User: The target is a DJ-1/PfpI domain-containing protein from Dikarya: MRNTKSLLRIGVMLESVQLLDIAGIDIFGNLGKDYLTSVQSMMPQAAQYLDIAPKIEWHYVSSTMEPMTLTPSTKIIPTETYDDCPRDLDIVLTGGPLVSVRPEAADRYMKEAWETTRVWMTTCVGAMWLADSGVLDGHNATTNRGVLPAAKKLHPKVNWLDQRWVIDEKPYAGEGKGELWTGGGAGAGLDMIGTYVLNNFNQSFVNSMSLLPLQMGPDIEKGQFYTN

The starting design is a 90-residue minibinder: ISDENLDMSLKRDDKRGVHIVTVTADGAIYDIDIKADDPAVKEMSDDELMFLGFMIMMQARQGQKTEIDATIHLTDSGKDETIDVSLKKN

The two are predicted to dock like this:
């Protein structure tokens, strides 16, 4: 079992993102102790996993506390601003925001949290925000496949790969290995997160509580490479 | 759009009050005029502006609206096309 922490702290950057780019957080949510407790009467199998399910501390972060409108007009209320958000979360997810709205506070957060966040995940054009901040220089990464040509022209110091997701190591000051997971389009991002939890949690737990109920799979981890 | 068929450049046109991002992709030339006085673009670097122009072009090709007020001129086909692109407060 790869994850043994009783508390998992996850940040989600909200700035004008496409909803589907961050929807993979449901995959993590289904592994949370609070979720298992809430569904136990309807899903008795949850009881056997309660001891290994972490509590999840969610951080929904934006430049202001105003509700953030996502691409399908859904609104999410942030839990805090970037200035108040801890720089030492376990996982930060940066979805695919509109490029025109990269705020200075988000750039500052990414730079300050880069070496103290263990796992940084991006979906769609989220990697472009990290690239703009400079932290991706020298890393293997990907972004939305349609923008890879622009990414290569604008950020030639990043090793852009034509894959549905790319896994690389990153600097990390804490215990364990720092990881960078960059996904392509939103669907690739879902498969990427599914692969992450298969690699990092008990597989019976992941399948029983998260992937099968969401009807994800089979063999999602084998879909890292484009076939066309 | 292949890597070798993509080129991007930026011209800041103070007389017209626009940033002009020129994207050449797959034989077509797109001139994206972005209003220079827009608060959202005022602090953008050249690279950020070029990526913004690229994204506006991509969204317009897909028939999608964007949140940035811009005008797109397509010259390769002999046609000028204007696409209204709104900021977040439409």
């Amino acid at each position: 079992m790869r994850n043994t922490k009783s508390l998992l702290r996850i940040g989600v950057m909200l700035e004008s993102v496409q909803l589907l780019d961050i929807a993979g957080i449901d995959i993590f949510g289904n592994l949370g102790k609070d979720y298992l407790t809430s569904v136990q009467s309807m899903m008795p199998q949850a009881a056997q996993y309660l001891d290994i399910a972490p509590k999840i501390e969610w951080h929904y972060v934006s430049s202001t506390m105003e509700p953030m409108t996502l691409t399908p007009s859904t609104k999410i209320i942030p839990t805090e601003t970037y200035d108040d958000c801890p720089r030492d979360l376990d996982i930060v997810l940066t979805g695919g925001p509109l490029v025109s709205v990269r705020p200075e506070a988000a750039d500052r957060y990414m730079k300050e949290a880069w070496e103290t966040t263990r796992v940084w995940m991006t979906t769609c054009v989220g990697a472009m925000w990290l690239a703009d901040s400079g932290v991706l220089d020298g890393h293997n990464a990907t972004t939305n496949r349609g923008v890879l040509p622009a990414a290569k022209k604008l950020h030639p110091k990043v090793n852009w790969l034509d894959q549905r997701w790319v896994i690389d190591e990153k600097p990390y000051a804490g215990e364990g290995k720092g990881e960078l997971w960059t996904g392509g389009g939103a669907g690739a991002g879902l498969d990427m997160i599914g692969t992450y939890v298969l690699n990092n949690f008990n597989q019976s737990f992941v399948n029983s509580m998260s992937l099968l109920p969401l009807q994800m799979g089979p063999d999602i981890e084998k879909g890292q490479f484009y076939t066309n | 759009i292949s890597d070798e068929n993509l080129d991007m450049s930026l011209k800041r046109d103070d007389k017209r009050g626009v940033h002009i991002v020129t994207v050449t992709a797959d034989g077509a030339i797109y001139d994206i005029d972005i209003k220079a006085d827009d608060p959202a673009v005022k602090e953008m670097s050249d690279d950020e502006l070029m990526f913004l122009g690229f994204m506006i072009m991509m969204q317009a090709r897909q028939g999608q609206k964007t949140e940035i007020d811009a005008t797109i001129h397509l010259t390769d086909s002999g046609k000028d096309e204007t696409i209204d692109v709104s900021l977040k407060k439409n």

Where do they meet?

Model: The binder's first strand and second helix cover a largely nonpolar target patch formed by Met128, Val147, Pro149, Ala150 and Leu154. Nearby, the target's Lys152 and Arg102 form salt bridges with binder residues Asp3 and Glu48, respectively. Every structure here is modelled, and every verdict on binding is a prediction drawn from it rather than a measurement.

User: What does p.Leu6Ser do? In the binder's first strand, Leu6 rests against target Pro149 and Ala150 and makes a backbone hydrogen bond to Lys153.

Model: The variant underperforms the starting baseline in silico, and its placement is uncertain. Serine retains the backbone groups, so the likely loss is leucine's nonpolar bulk.

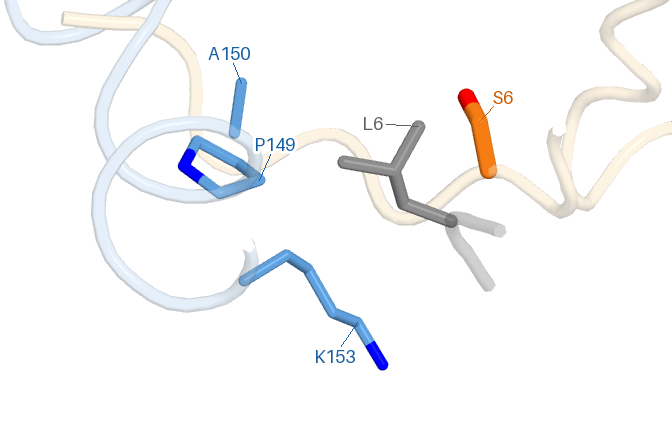
The p.Leu6Ser site, with the old side chain gray, the new one orange, and target Pro149, Ala150 and Lys153 blue. In every panel, a dashed line is a polar contact in that particular model; the text goes by what most predictions agree on, which may be fewer bonds.

User: And p.Ala40Leu, in the first helix, where alanine has no consistent target contact?

Model: Predicted affinity is about the same, so the baseline stays. Leucine only grazes target Val101, probably burying too little surface to matter.

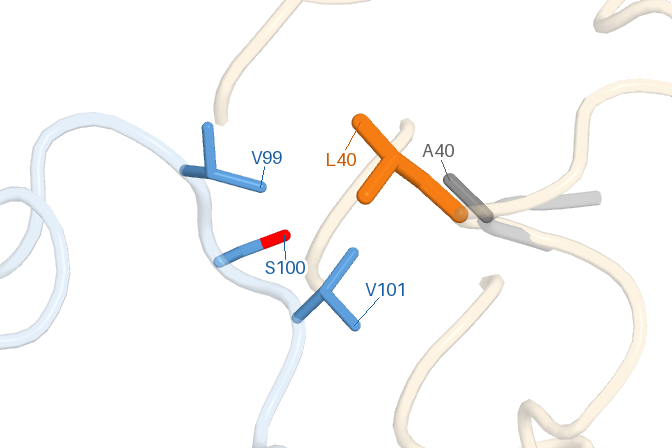
The p.Ala40Leu site with target Val99, Ser100 and Val101.

User: What about p.Ser2Arg? This loop serine just brushes target Pro149.

Model: Computed binding goes up sharply, and this becomes the baseline. Arg2 has no lasting target contact, but the binder shifts: its Leu6 packs against Lys153, its Glu48 hydrogen-bonds to the Arg102 backbone, and its Asp47 approaches the like-charged Asp132. The benefit seems indirect, since arginine's own contacts don't explain it.

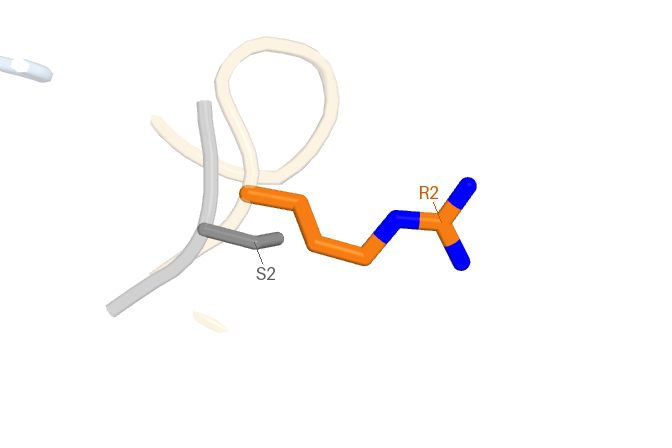
The p.Ser2Arg site, with no target residue close enough to draw.

User: Binder Leu6 now lies against target Pro149 and Lys153, keeping its backbone hydrogen bond. How does p.Leu6Ala fare?

Model: Predicted affinity is far lower, and no reliable binding arrangement emerges. Like serine, alanine is probably too short to replace leucine's packing.

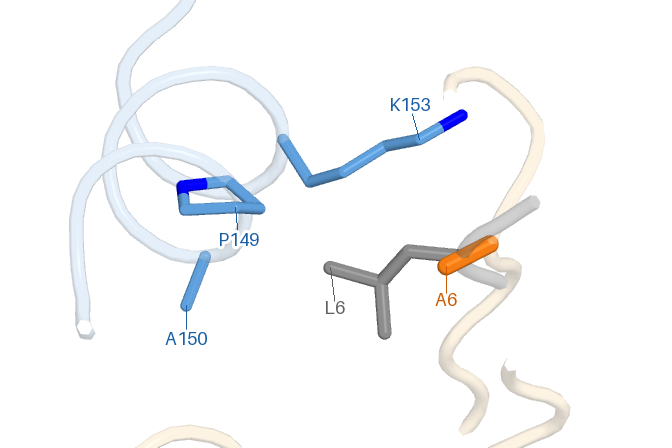
The p.Leu6Ala site with target Pro149, Ala150 and Lys153.

User: In the binder's second helix, Phe54 covers target Val147 and Ala150. What happens with p.Phe54Ser?

Model: It is predicted to destabilize the complex severely. The binder cannot be placed with confidence, plausibly because a small polar side chain leaves that hydrophobic surface uncovered.

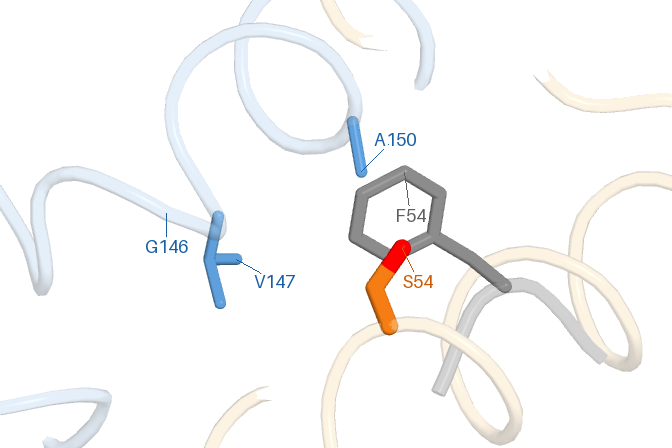
The p.Phe54Ser site with target Gly146, Val147 and Ala150.

User: What of p.Leu74Phe, in the fourth strand, where leucine lightly touches target Val99 and Val101?

Model: Computed binding goes down steeply. Phenylalanine finds no steady contact, and the binder shifts, losing hydrogen bonds from its Glu48 to the target's Arg102 backbone and from its Asp76 to Ser16. The ring may fit poorly here.

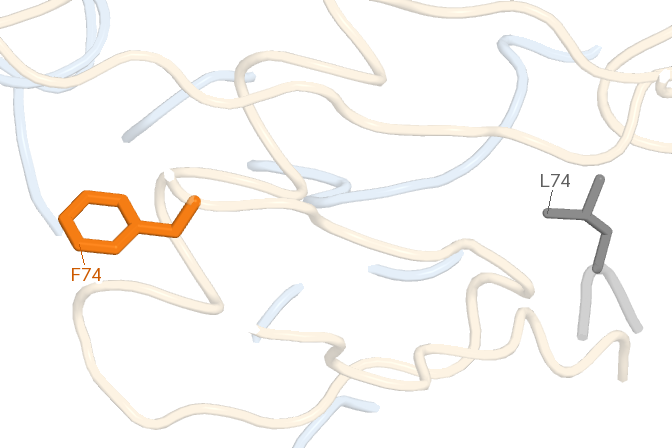
The p.Leu74Phe site, with no target residue within drawing range.

User: The binder's loop residue Ser77 sits against target Glu66 and Met68. What does p.Ser77His do?

Model: It is expected to hurt considerably. The docking is uncertain, so crowding by the larger ring is only a possible explanation.

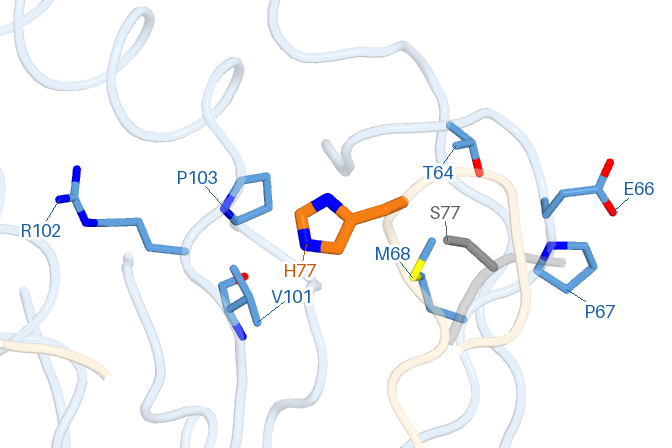
The p.Ser77His site with target residues including Glu66, Met68 and Pro103.

User: And p.Asp3Glu? This loop aspartate packs against target Lys152 and forms a salt bridge with it.

Model: The variant underperforms badly in silico, with no dependable placement. The charge is unchanged, so the extra methylene may upset the geometry of the pairing.

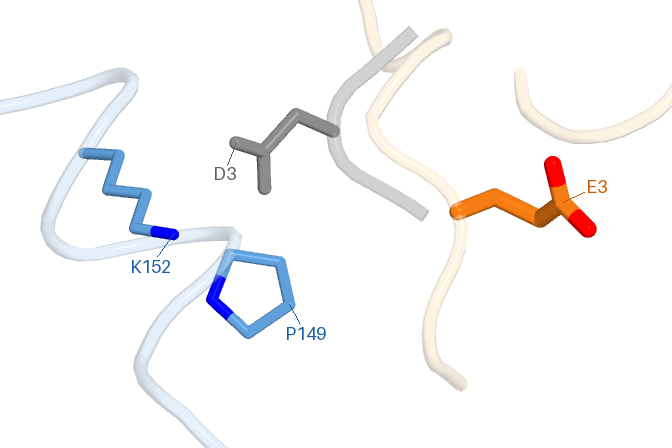
The p.Asp3Glu site with target Pro149 and Lys152.

User: Back at the binder's ring over target Val147 and Ala150, what about p.Phe54Trp?

Model: Predicted affinity is much lower, and the new contacts are unresolved. Taken with the serine variant, this suggests that the site suits a hydrophobic group of about phenylalanine's size.

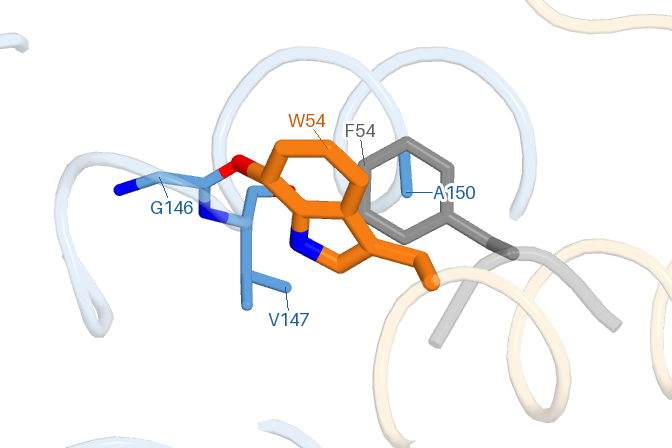
The p.Phe54Trp site with target Gly146, Val147 and Ala150.

User: Suppose p.Leu6Pro comes with p.Phe51Tyr. Leu6 meets target Pro149 and Lys153, while Phe51, in the second helix, nestles among target Met128, Val147, Ala150 and Leu154.

Model: Together they are predicted to destabilize the complex greatly, leaving no convincing arrangement. Proline lacks a backbone NH and can distort a strand, while tyrosine brings a hydroxyl into nonpolar surroundings. Either or both could be responsible.

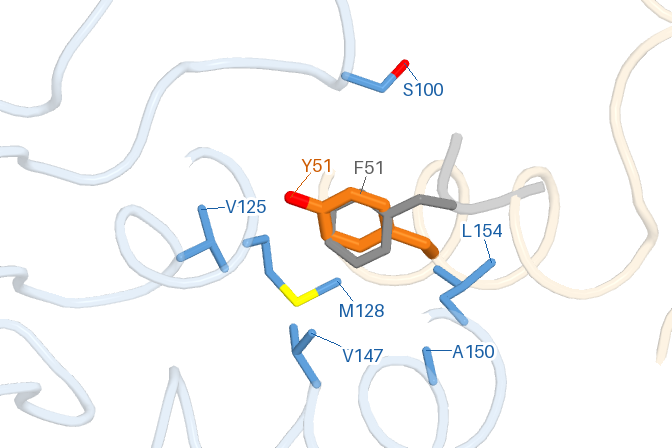
The p.Phe51Tyr site with target residues including Met128, Val147, Ala150 and Leu154.

User: How about p.Met8Ile with p.Ser77Asp? Met8, in the first strand, contacts target Ala150, Lys153 and Leu154, and Ser77 contacts target Glu66 and Met68.

Model: Computed binding goes far down, and the binder's position is unclear. Branched isoleucine may fit worse than flexible methionine, or aspartate may repel Glu66, but this pair cannot separate those effects.

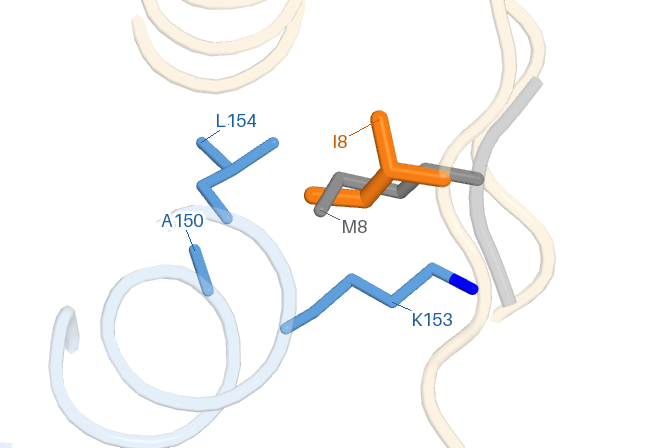
The p.Met8Ile site with target Ala150, Lys153 and Leu154.

User: What does p.Leu74Arg do to the leucine that skims target Val99 and Val101?

Model: It is expected to hurt a great deal, and it yields no trustworthy placement. Charge suits those valines poorly, but phenylalanine also underperforms, so leucine's size and shape may matter as well.

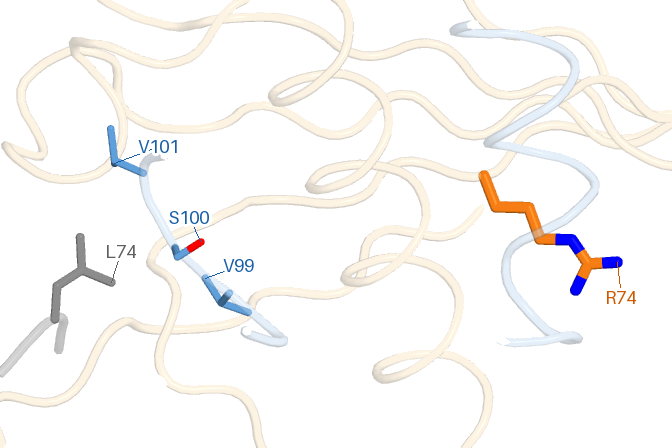
The p.Leu74Arg site with target Val99, Ser100 and Val101.

User: In the binder's fourth strand, Asp76 hydrogen-bonds to target Ser16. What about p.Asp76Tyr?

Model: This variant outperforms the baseline in silico and replaces it, keeping Arg2. Tyr76 lies against target Val101 and Pro103. Binder Thr75 gains a backbone hydrogen bond to Ser16 and packing against Met68, while binder Phe51 reaches Val125. The ring probably helps by covering nonpolar surface that aspartate suits poorly.

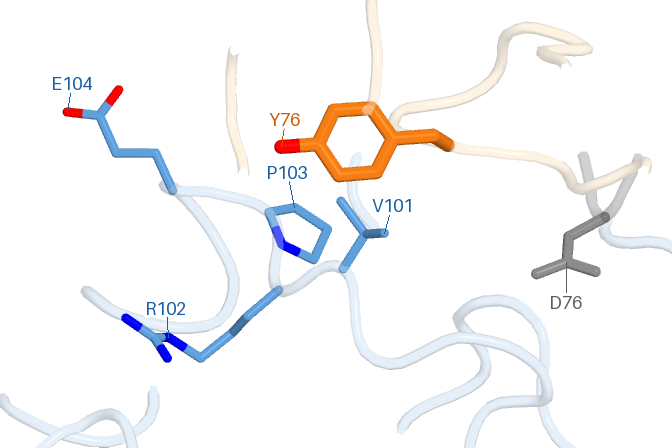
The p.Asp76Tyr site with target Val101, Arg102, Pro103 and Glu104.

User: And p.Gly78Tyr? This loop glycine makes only glancing contact with target Glu15, Thr64 and Glu66.

Model: Predicted affinity is far lower. The new ring packs against Thr64 and Glu66, but the binder shifts, separating its Phe51 from Ser100, its Thr75 from Met68 and its Tyr76 from Pro103. Glycine's small size or flexibility may let its neighbours settle.

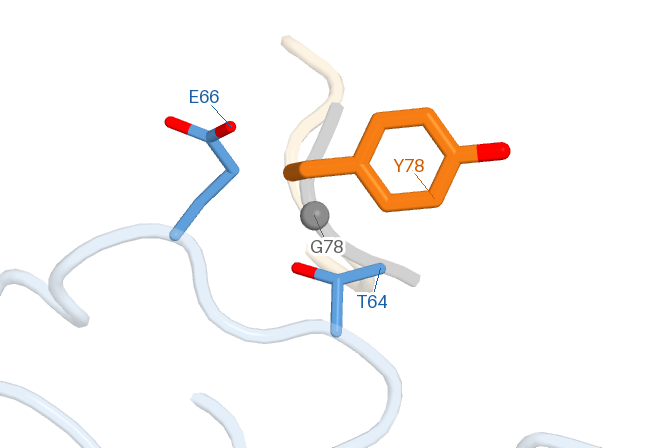
The p.Gly78Tyr site with target Thr64 and Glu66.

User: What about p.Asp47Asn with p.Ser77Asp? Asp47, in the second helix, is near target Asp132, and Ser77 now only brushes target Glu15, Ser63, Thr64 and Pro103.

Model: The pair is predicted to stabilize the complex, and both join the baseline. Asn47 packs against target Leu154 and hydrogen-bonds to its backbone, while Asp77 hydrogen-bonds to target Ser63. Relief of repulsion from Asp132 plausibly contributes, though neither substitution can be credited alone. Asp77's presence here casts suspicion on p.Met8Ile in the earlier pair, but the baseline differs.

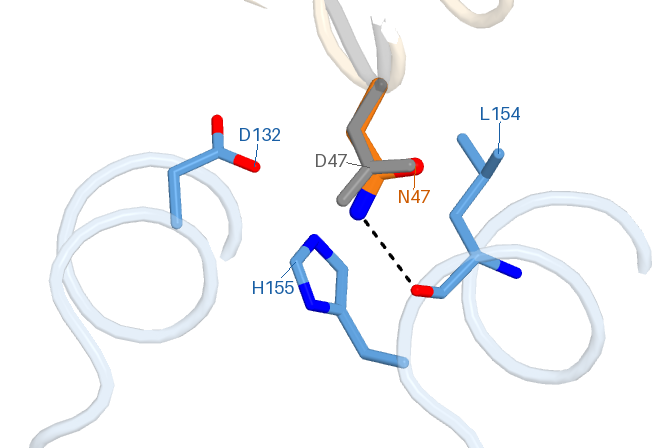
The p.Asp47Asn site with target Asp132, Leu154 and His155.

User: Which design is best overall?

Model: The one carrying p.Ser2Arg, p.Asp47Asn, p.Asp76Tyr and p.Ser77Asp, which far outperforms the start in silico and has a confidently modelled interface: IRDENLDMSLKRDDKRGVHIVTVTADGAIYDIDIKADDPAVKEMSDNELMFLGFMIMMQARQGQKTEIDATIHLTYDGKDETIDVSLKKN

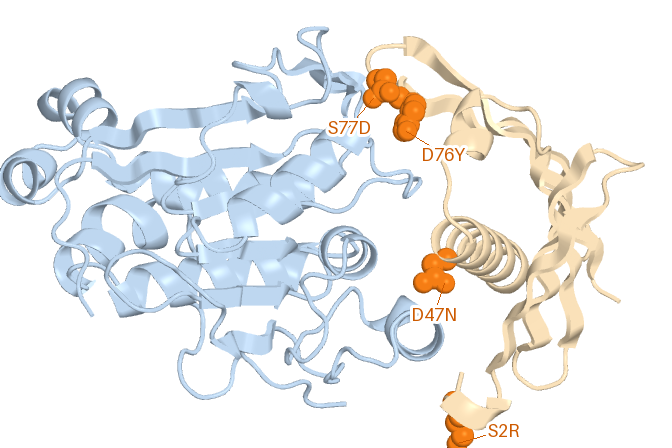
The final complex, with the target pale blue, the binder pale orange, and side chains that differ from the start as orange spheres.

User: What does this target want from a binder?

Model: The predictions favor closely fitted hydrophobic side chains over the target patch around Val147, Ala150 and Leu154, supplied by binder Leu6, Met8, Met50, Phe51 and Phe54. At its edges, binder Asp3 and Glu48 pair with Lys152 and Arg102. Binder Ile72, Leu74 and aromatic Tyr76 cover a second patch at Val99, Val101 and Pro103. The predictions also favor Arg2, apparently indirectly, and neutral Asn47 together with Asp77.

In the binder, they argue against shrinking Leu6, resizing Phe54, lengthening Asp3, or putting larger side chains at positions 74 and 78 or histidine at 77. Even a substitution that preserves charge or aromatic character can be costly in these models.